Reading a nanobody interface with NADH-ubiquinone oxidoreductase

The starting design is a nanobody that sits across a helix and neighboring strands of its target, a sequence from Podospora NADH-ubiquinone oxidoreductase. All structures and binding effects described here are model predictions, not experimental findings.

Target: MSGRYAFAKGLKEVRFLFCQTGEHSAATRSFLSRAYPIMKKNNPSTPIMLREAQGTLPKIYARYGLGQEKSQSLEGLSDKQIEDAVTQLVKNETS

Starting nanobody: DVQLQASGGGSVQAGGSLRLSCVASQNIEGLLFVGWYRQVPGSQRERVALILHDQIRYAGSVEGRFTISRDNAKNSIYLQMNNLKPEDSAVYYCRAGSATSYWGQGTQVTVSS

This is the structural model for those sequences.
Amino acid sequence: MSGRYAFAKGLKEVRFLFCQTGEHSAATRSFLSRAYPIMKKNNPSTPIMLREAQGTLPKIYARYGLGQEKSQSLEGLSDKQIEDAVTQLVKNETS
Amino acid sequence: DVQLQASGGGSVQAGGSLRLSCVASQNIEGLLFVGWYRQVPGSQRERVALILHDQIRYAGSVEGRFTISRDNAKNSIYLQMNNLKPEDSAVYYCRAGSATSYWGQGTQVTVSS
Repeated sequence: MSGRYAFAKGLKEVRFLFCQTGEHSAATRSFLSRAYPIMKKNNPSTPIMLREAQGTLPKIYARYGLGQEKSQSLEGLSDKQIEDAVTQLVKNETS
Repeated sequence: DVQLQASGGGSVQAGGSLRLSCVASQNIEGLLFVGWYRQVPGSQRERVALILHDQIRYAGSVEGRFTISRDNAKNSIYLQMNNLKPEDSAVYYCRAGSATSYWGQGTQVTVSS
């Protein structure tokens, strides 16, 4: 499907926080392993920042411009739940 | 399970170079990260270099001297170590993974002054 992870026009930046080793980030690491290449391919001009640090709990931030930012904890979510949360944030049309 | 086999360690004089290799038992193209760590006796393993998809990071102490690379066709991860210093002496470990990660067996690097 050619529209998978097609970011909304208003989305300026995505940041993923996670731990390289922690169990709390395992599902986020699994999601990023499969989804990051697709997101980057389909949205080459939108920065997708991978902020790995020891002990960091998994979280996504989406910045839409004009000081508008949304975030969501990914802790405790399965791979599929993470995909749904990410999809909601990156396809959010904020004008 | 992914098995990682590290090699290329050895003894060199300060200022010298070594190239470490790490061969994986399976395709590593889809993995979130590949990297190199090192450990001196009595210390924790420290991250030396990391490839996180298309983003590369180095420890400050090796930046400009070490280069991490991967060859997906050969299921291999490399660490080119130039201008080696005695403080680079350590056991070097490769690592790769996504949700689960795997360590290679260590390869000893010894740099004499």

Numbering is sequential along each chain, not by an antibody scheme. In the binder's CDR1 loop, Leu32 rests against target Phe18, Arg29, Leu32 and Ser33. CDR2 spans from target Tyr36 to the strand at Ile48 through Glu52, while CDR3 meets the helix around target Arg29. From the framework, Tyr37 hydrogen-bonds to target Gln20 and Arg47 forms a salt bridge with target Glu52.

Each candidate makes substitutions in the current lead, initially this nanobody, and replaces it only if predicted to be better.

Problem: What does Asp54→Tyr do in CDR2?

Solution: Predicted binding is weaker. Asp54 lies against target Tyr36 and hydrogen-bonds to it. A bulky ring may suit that spot poorly, but the model cannot place this candidate reliably, so the cause is uncertain.

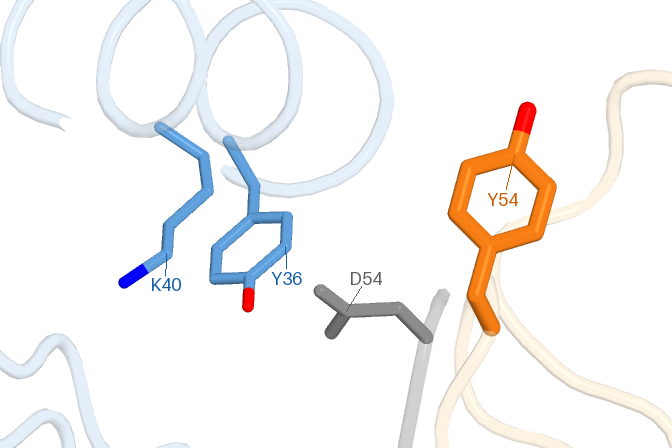
Asp54→Tyr, with the old side chain in gray, the new one in orange, and target Tyr36 and Lys40 in blue. Throughout, dashed lines are the polar contacts of just the one model drawn; the discussion ignores those that don't recur across predictions.

Problem: How does Phe33→Thr + Leu52→Phe, in CDR1 and CDR2, fare?

Solution: The pair is predicted to be tolerated, and the current lead stays. Thr33 gives up the contact with target Gln20, while Phe52 keeps target Phe18 and trades target Leu50 for Glu52. Elsewhere, binder Arg95 gains a hydrogen bond and His53 loses one, so gains and losses may cancel.

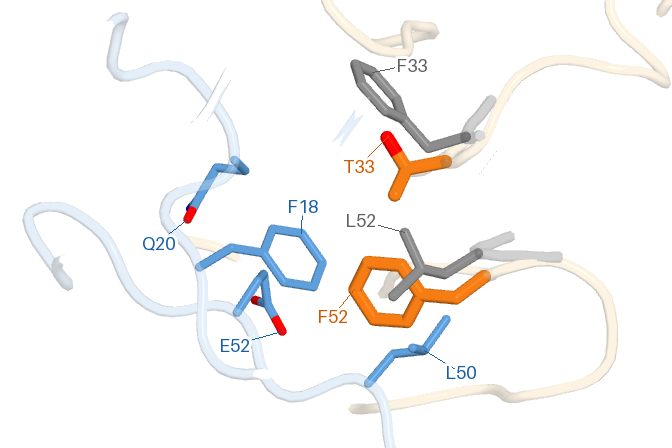
Phe33→Thr + Leu52→Phe beside target Phe18, Gln20, Leu50 and Glu52.

Problem: What follows from Asp54→Glu + Thr100→Lys, in CDR2 and CDR3?

Solution: Predicted binding is about the same, so neither is kept. Glu54 preserves the acidic group and the hydrogen bond to target Tyr36. Neither threonine nor lysine at binder position 100 consistently reaches the target.

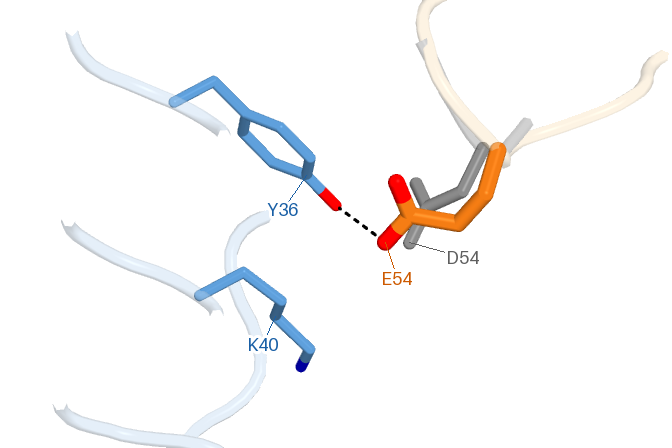
Asp54→Glu near target Tyr36 and Lys40.

Problem: What about Gly30→Ala + Asp54→Thr, in CDR1 and CDR2?

Solution: By the model, this candidate is less likely to bind. In the current lead, the Gly30 backbone bonds to target Ser33 and Asp54 to target Tyr36. No dependable structure emerges to show what becomes of them, and either substitution could be responsible.

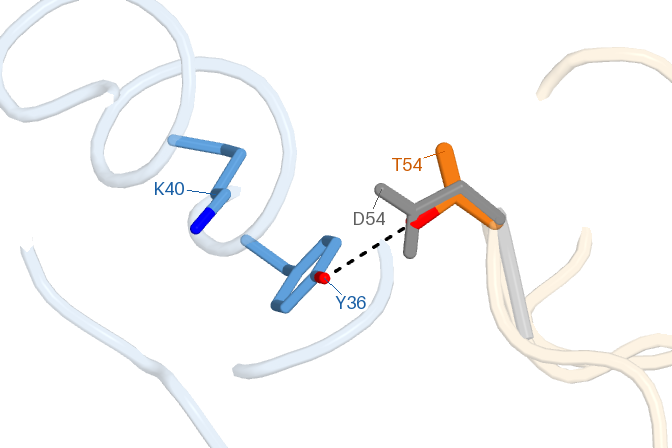
Asp54→Thr with target Tyr36 and Lys40.

Problem: How does CDR2 respond to Gln55→Phe + Arg57→Tyr?

Solution: Predicted binding is much weaker. Gln55 hydrogen-bonds to target Tyr36 and the Ile48 backbone, and Arg57 to the target Glu52 backbone. Aromatic rings plausibly disrupt this polar network, although the candidate's placement is too uncertain to tell.

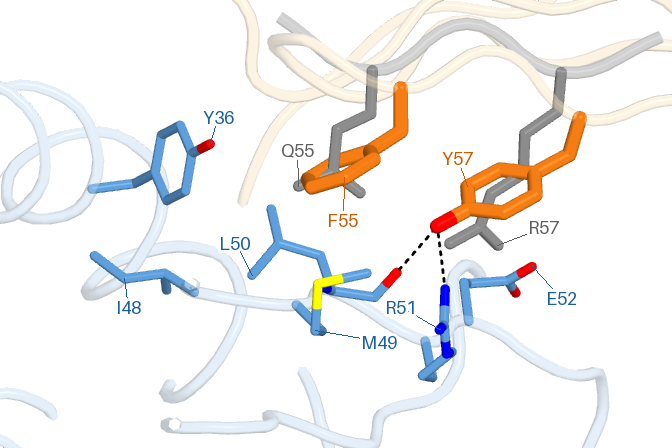
Gln55→Phe + Arg57→Tyr alongside target Tyr36 and Ile48 through Glu52.

Problem: What is the effect of Leu52→Met in CDR2?

Solution: It is predicted to be advantageous, and this candidate becomes the current lead. Met52 retains leucine's contacts with target Phe18 and Leu50 and also reaches Glu52. A flexible, unbranched side chain may fit this largely nonpolar patch better.

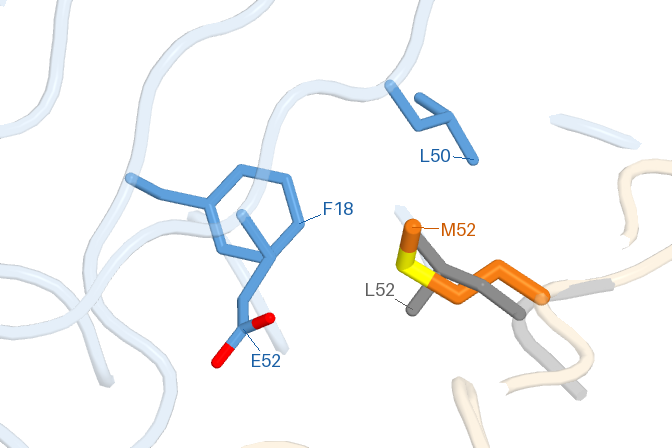
Leu52→Met among target Phe18, Leu50 and Glu52.

Problem: What happens with Leu50→Val + Ser98→His, in CDR2 and CDR3?

Solution: The model finds binding far less likely. His98 keeps the backbone hydrogen bond to target Arg29 but only leans on target Ser33, where serine made a hydrogen bond. Binder position 50 just grazes the target either way. The lost bond is a plausible cause, though the substitutions are not separated.

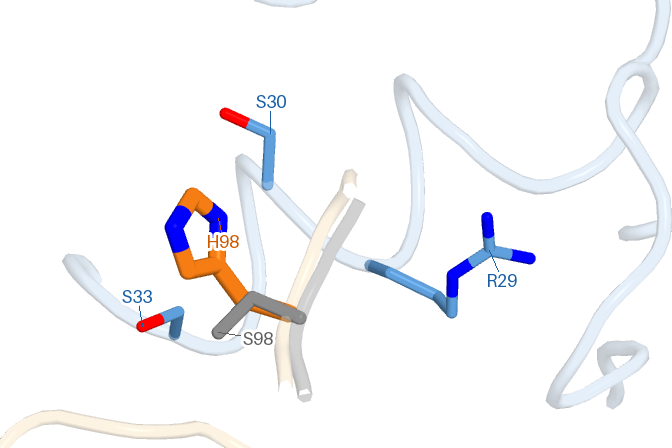
Ser98→His beside target Arg29, Ser30 and Ser33.

Problem: Does Ala99→Gln in CDR3 change the prediction?

Solution: Yes, predicted binding is weaker. Gln99 keeps alanine's contact with target Ala26 and its backbone bond to Arg29, and also touches target Ser30. These contacts do not explain the decline.

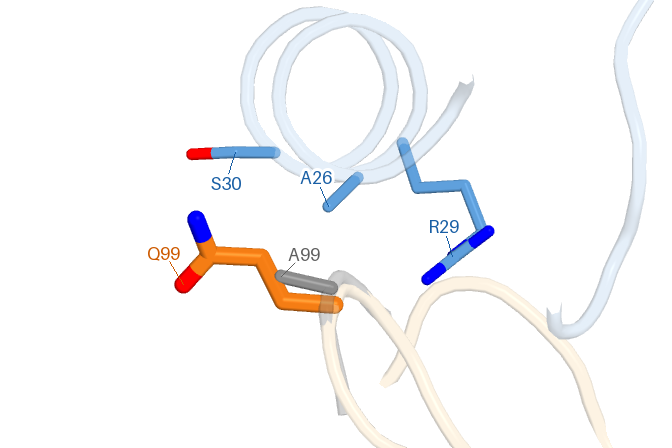
Ala99→Gln near target Ala26, Arg29 and Ser30.

Problem: What comes of Leu32→Phe + Thr100→Arg, in CDR1 and CDR3?

Solution: Predicted binding is much stronger, and both substitutions enter the current lead. Phe32 still meets target Leu32 and Ser33, but shifts from target Phe18 and Arg29 toward Tyr36 and Pro37. Binder Gly30 and His53 each lose a hydrogen bond. The ring may cover the helix better, yet Arg100, despite having no persistent contact, cannot be ruled out as a contributor.

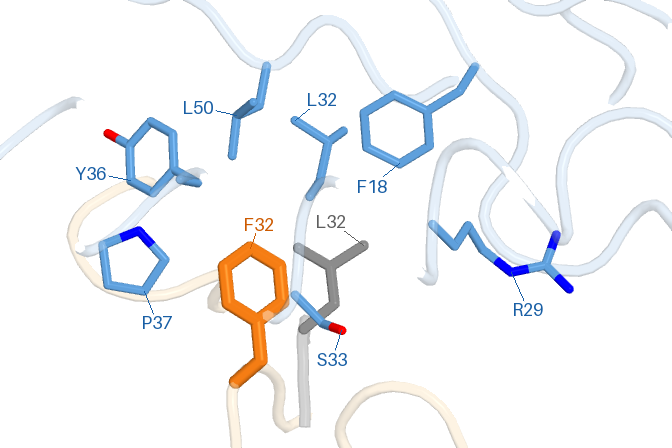
Leu32→Phe with target Phe18, Arg29, Leu32, Ser33, Tyr36 and Pro37.

Problem: How does Phe33→Tyr + Leu50→Ile, in CDR1 and CDR2, compare?

Solution: It is predicted to be very damaging. Phe33 only brushes target Gln20, whereas Tyr33 lies against target Arg29. Ile50 keeps target Gln20 but loses Glu52, as do binder Met52 and Arg57. This suggests that CDR2 loosens its hold on the strand.

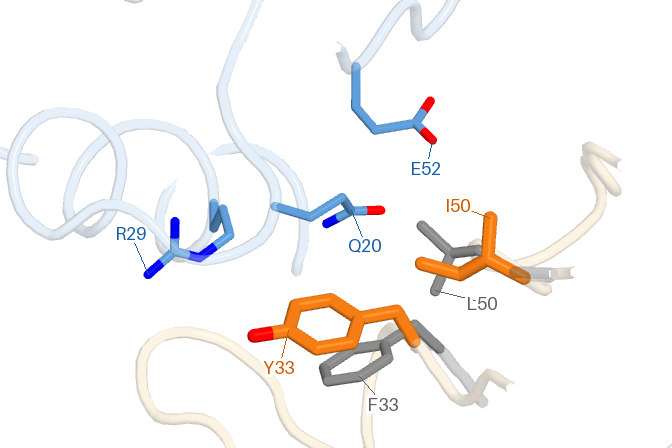
Phe33→Tyr + Leu50→Ile around target Gln20, Arg29 and Glu52.

Problem: What does Phe33→Leu + Arg95→Phe do in CDR1 and CDR3?

Solution: This candidate is more likely to bind, by the model, and becomes the current lead. Leu33 settles against target Phe18 and Gln20. Phe95 replaces arginine's hydrogen bond to the target Gln20 backbone with packing against Gln20 and Thr21. Together they may fit this loop more closely, although some contacts elsewhere disappear, including that of Met52 with target Phe18.

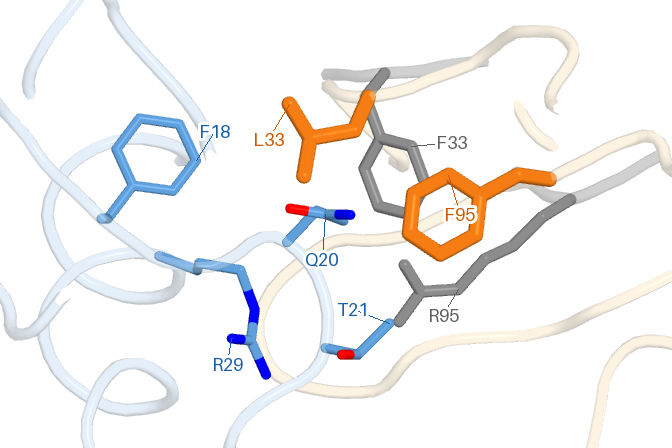
Phe33→Leu + Arg95→Phe beside target Phe18, Gln20, Thr21 and Arg29.

Problem: What results from Phe32→Gln + Met52→Phe?

Solution: Predicted binding is far weaker. In the current lead, Phe32 covers target Arg29, Leu32 and Ser33, whereas Gln32 reaches only Ser33. Phe52 adds target Phe18 and Leu32 to its Leu50 contact, but binder Leu33 loses Phe18 and Ser98 loses its bond to target Ser33.

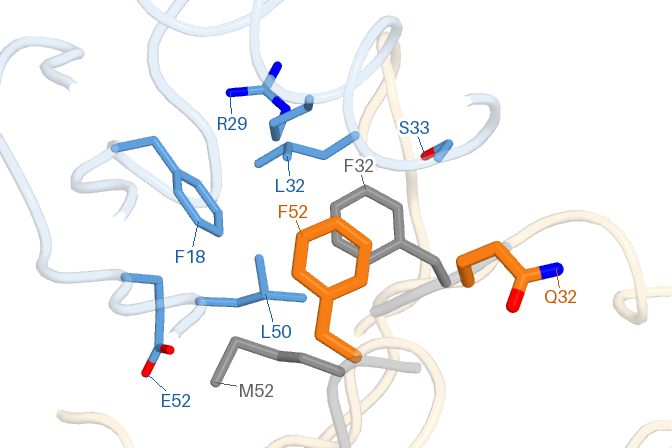
Phe32→Gln + Met52→Phe with target Phe18, Arg29, Leu32, Ser33 and Leu50.

Problem: What does Phe32→Gln do alone?

Solution: It is predicted to be damaging, though less so than the pair. Gln32 again touches only target Ser33, suggesting that a polar side chain cannot replace the ring's packing. The comparison also implies that Phe52 adds harm alongside Gln32, despite its extra contacts.

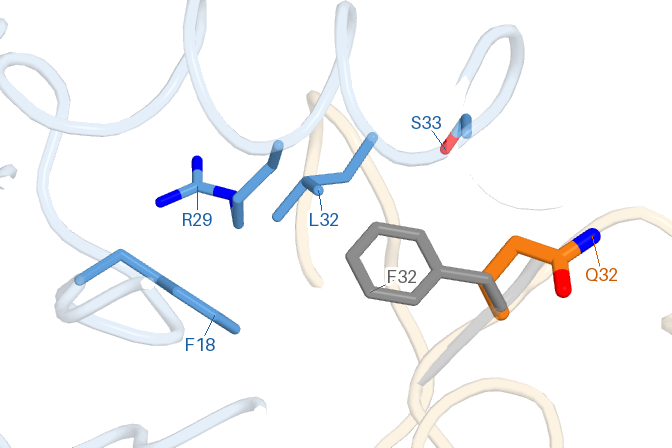
Phe32→Gln near target Phe18, Arg29, Leu32 and Ser33.

Problem: What if Leu33→Phe + Met52→Leu restores two starting residues?

Solution: The model makes binding less likely. Phe33 keeps target Phe18 but trades Gln20 for Arg29, while Leu52 touches target Leu50 as methionine does. Binder His53 loses its bond to the target Leu32 backbone. The result agrees with the earlier gains at these positions without separating their effects.

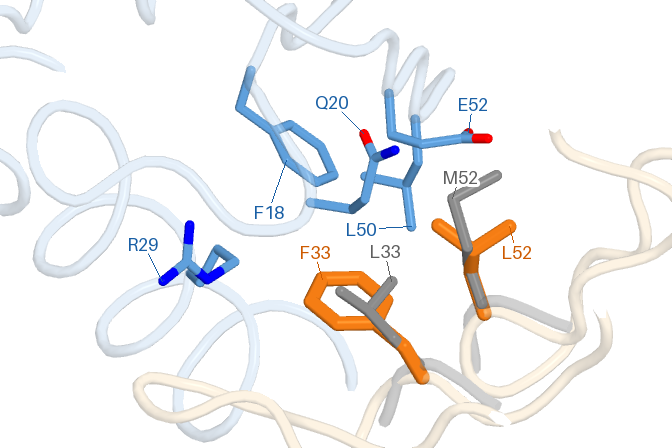
Leu33→Phe + Met52→Leu among target Phe18, Gln20, Arg29 and Leu50.

Problem: How does Met52→Leu + Arg57→Leu fare in CDR2?

Solution: Predicted binding is much weaker. Arg57 lies against target Arg51, despite their like charges, and holds target Glu52 through a salt bridge and a bond to its backbone. Leu57 can make neither link and scarcely reaches the strand. That loss probably matters, though Leu52, which gains target Phe18, may share the blame.

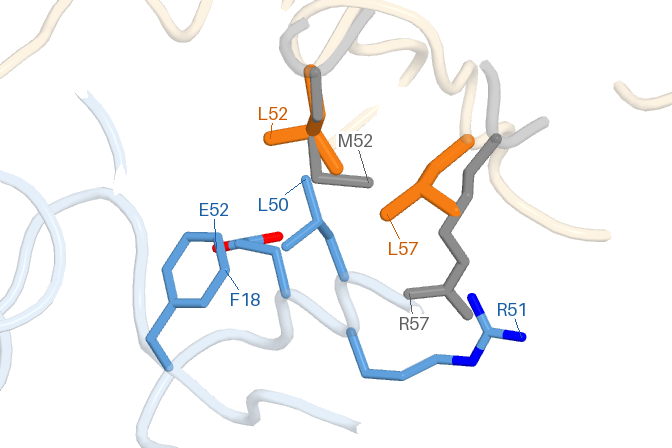
Met52→Leu + Arg57→Leu beside target Phe18, Leu50, Arg51 and Glu52.

Problem: What is the outcome of Phe32→Trp + Phe95→Ser?

Solution: The pair is predicted to be highly damaging. Trp32 keeps the helix contacts, adding target Phe18 and a bond to the Arg29 backbone. Ser95 hydrogen-bonds to target Gln20 but gives up the packing on Gln20 and Thr21, and binder Arg57 loses its salt bridge. Either the uncovered loop or the bulkier ring could be responsible.

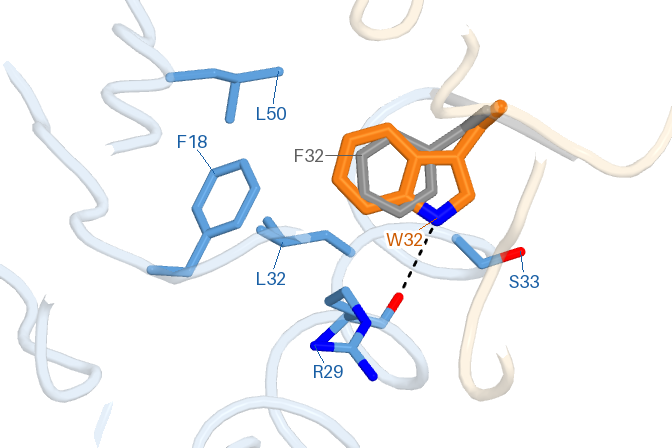
Phe32→Trp with target Phe18, Arg29, Leu32, Ser33 and Leu50.

The best design overall carries Leu32→Phe + Phe33→Leu + Leu52→Met + Arg95→Phe + Thr100→Arg. Its predicted binding is much stronger than the starting nanobody's, and its interface is modelled with confidence.

Final nanobody: DVQLQASGGGSVQAGGSLRLSCVASQNIEGLFLVGWYRQVPGSQRERVALIMHDQIRYAGSVEGRFTISRDNAKNSIYLQMNNLKPEDSAVYYCFAGSARSYWGQGTQVTVSS

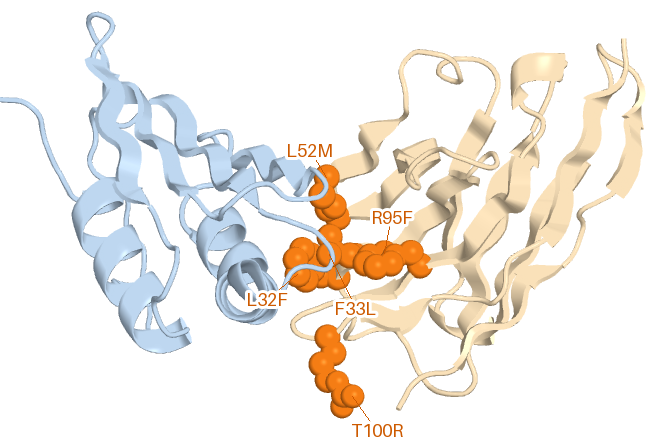
The final complex, with the target pale blue, the binder pale orange, and side chains that differ from the start as orange spheres.

For this target, the predictions favor well-fitted nonpolar side chains: binder Phe32 on the helix, Leu33 against target Phe18 and Gln20, flexible Met52 on target Leu50, and Phe95 over target Gln20 and Thr21. Only Met52 and Phe32 are supported by single substitutions, and the role of Arg100 is unresolved.

They also favor keeping the surrounding polar contacts: an acidic residue at binder position 54 and Gln55 for target Tyr36, Arg57 for target Glu52, and Ser98 for target Ser33, with small Ala99 next to it. Binder Tyr37, Arg47 and His53 make further polar contacts but are never varied. The predictions argue against glutamine at binder position 32 or 99, tyrosine at 54, and combinations that loosen CDR2 from the strand or uncover the target's Gln20 loop, even when they add contacts elsewhere.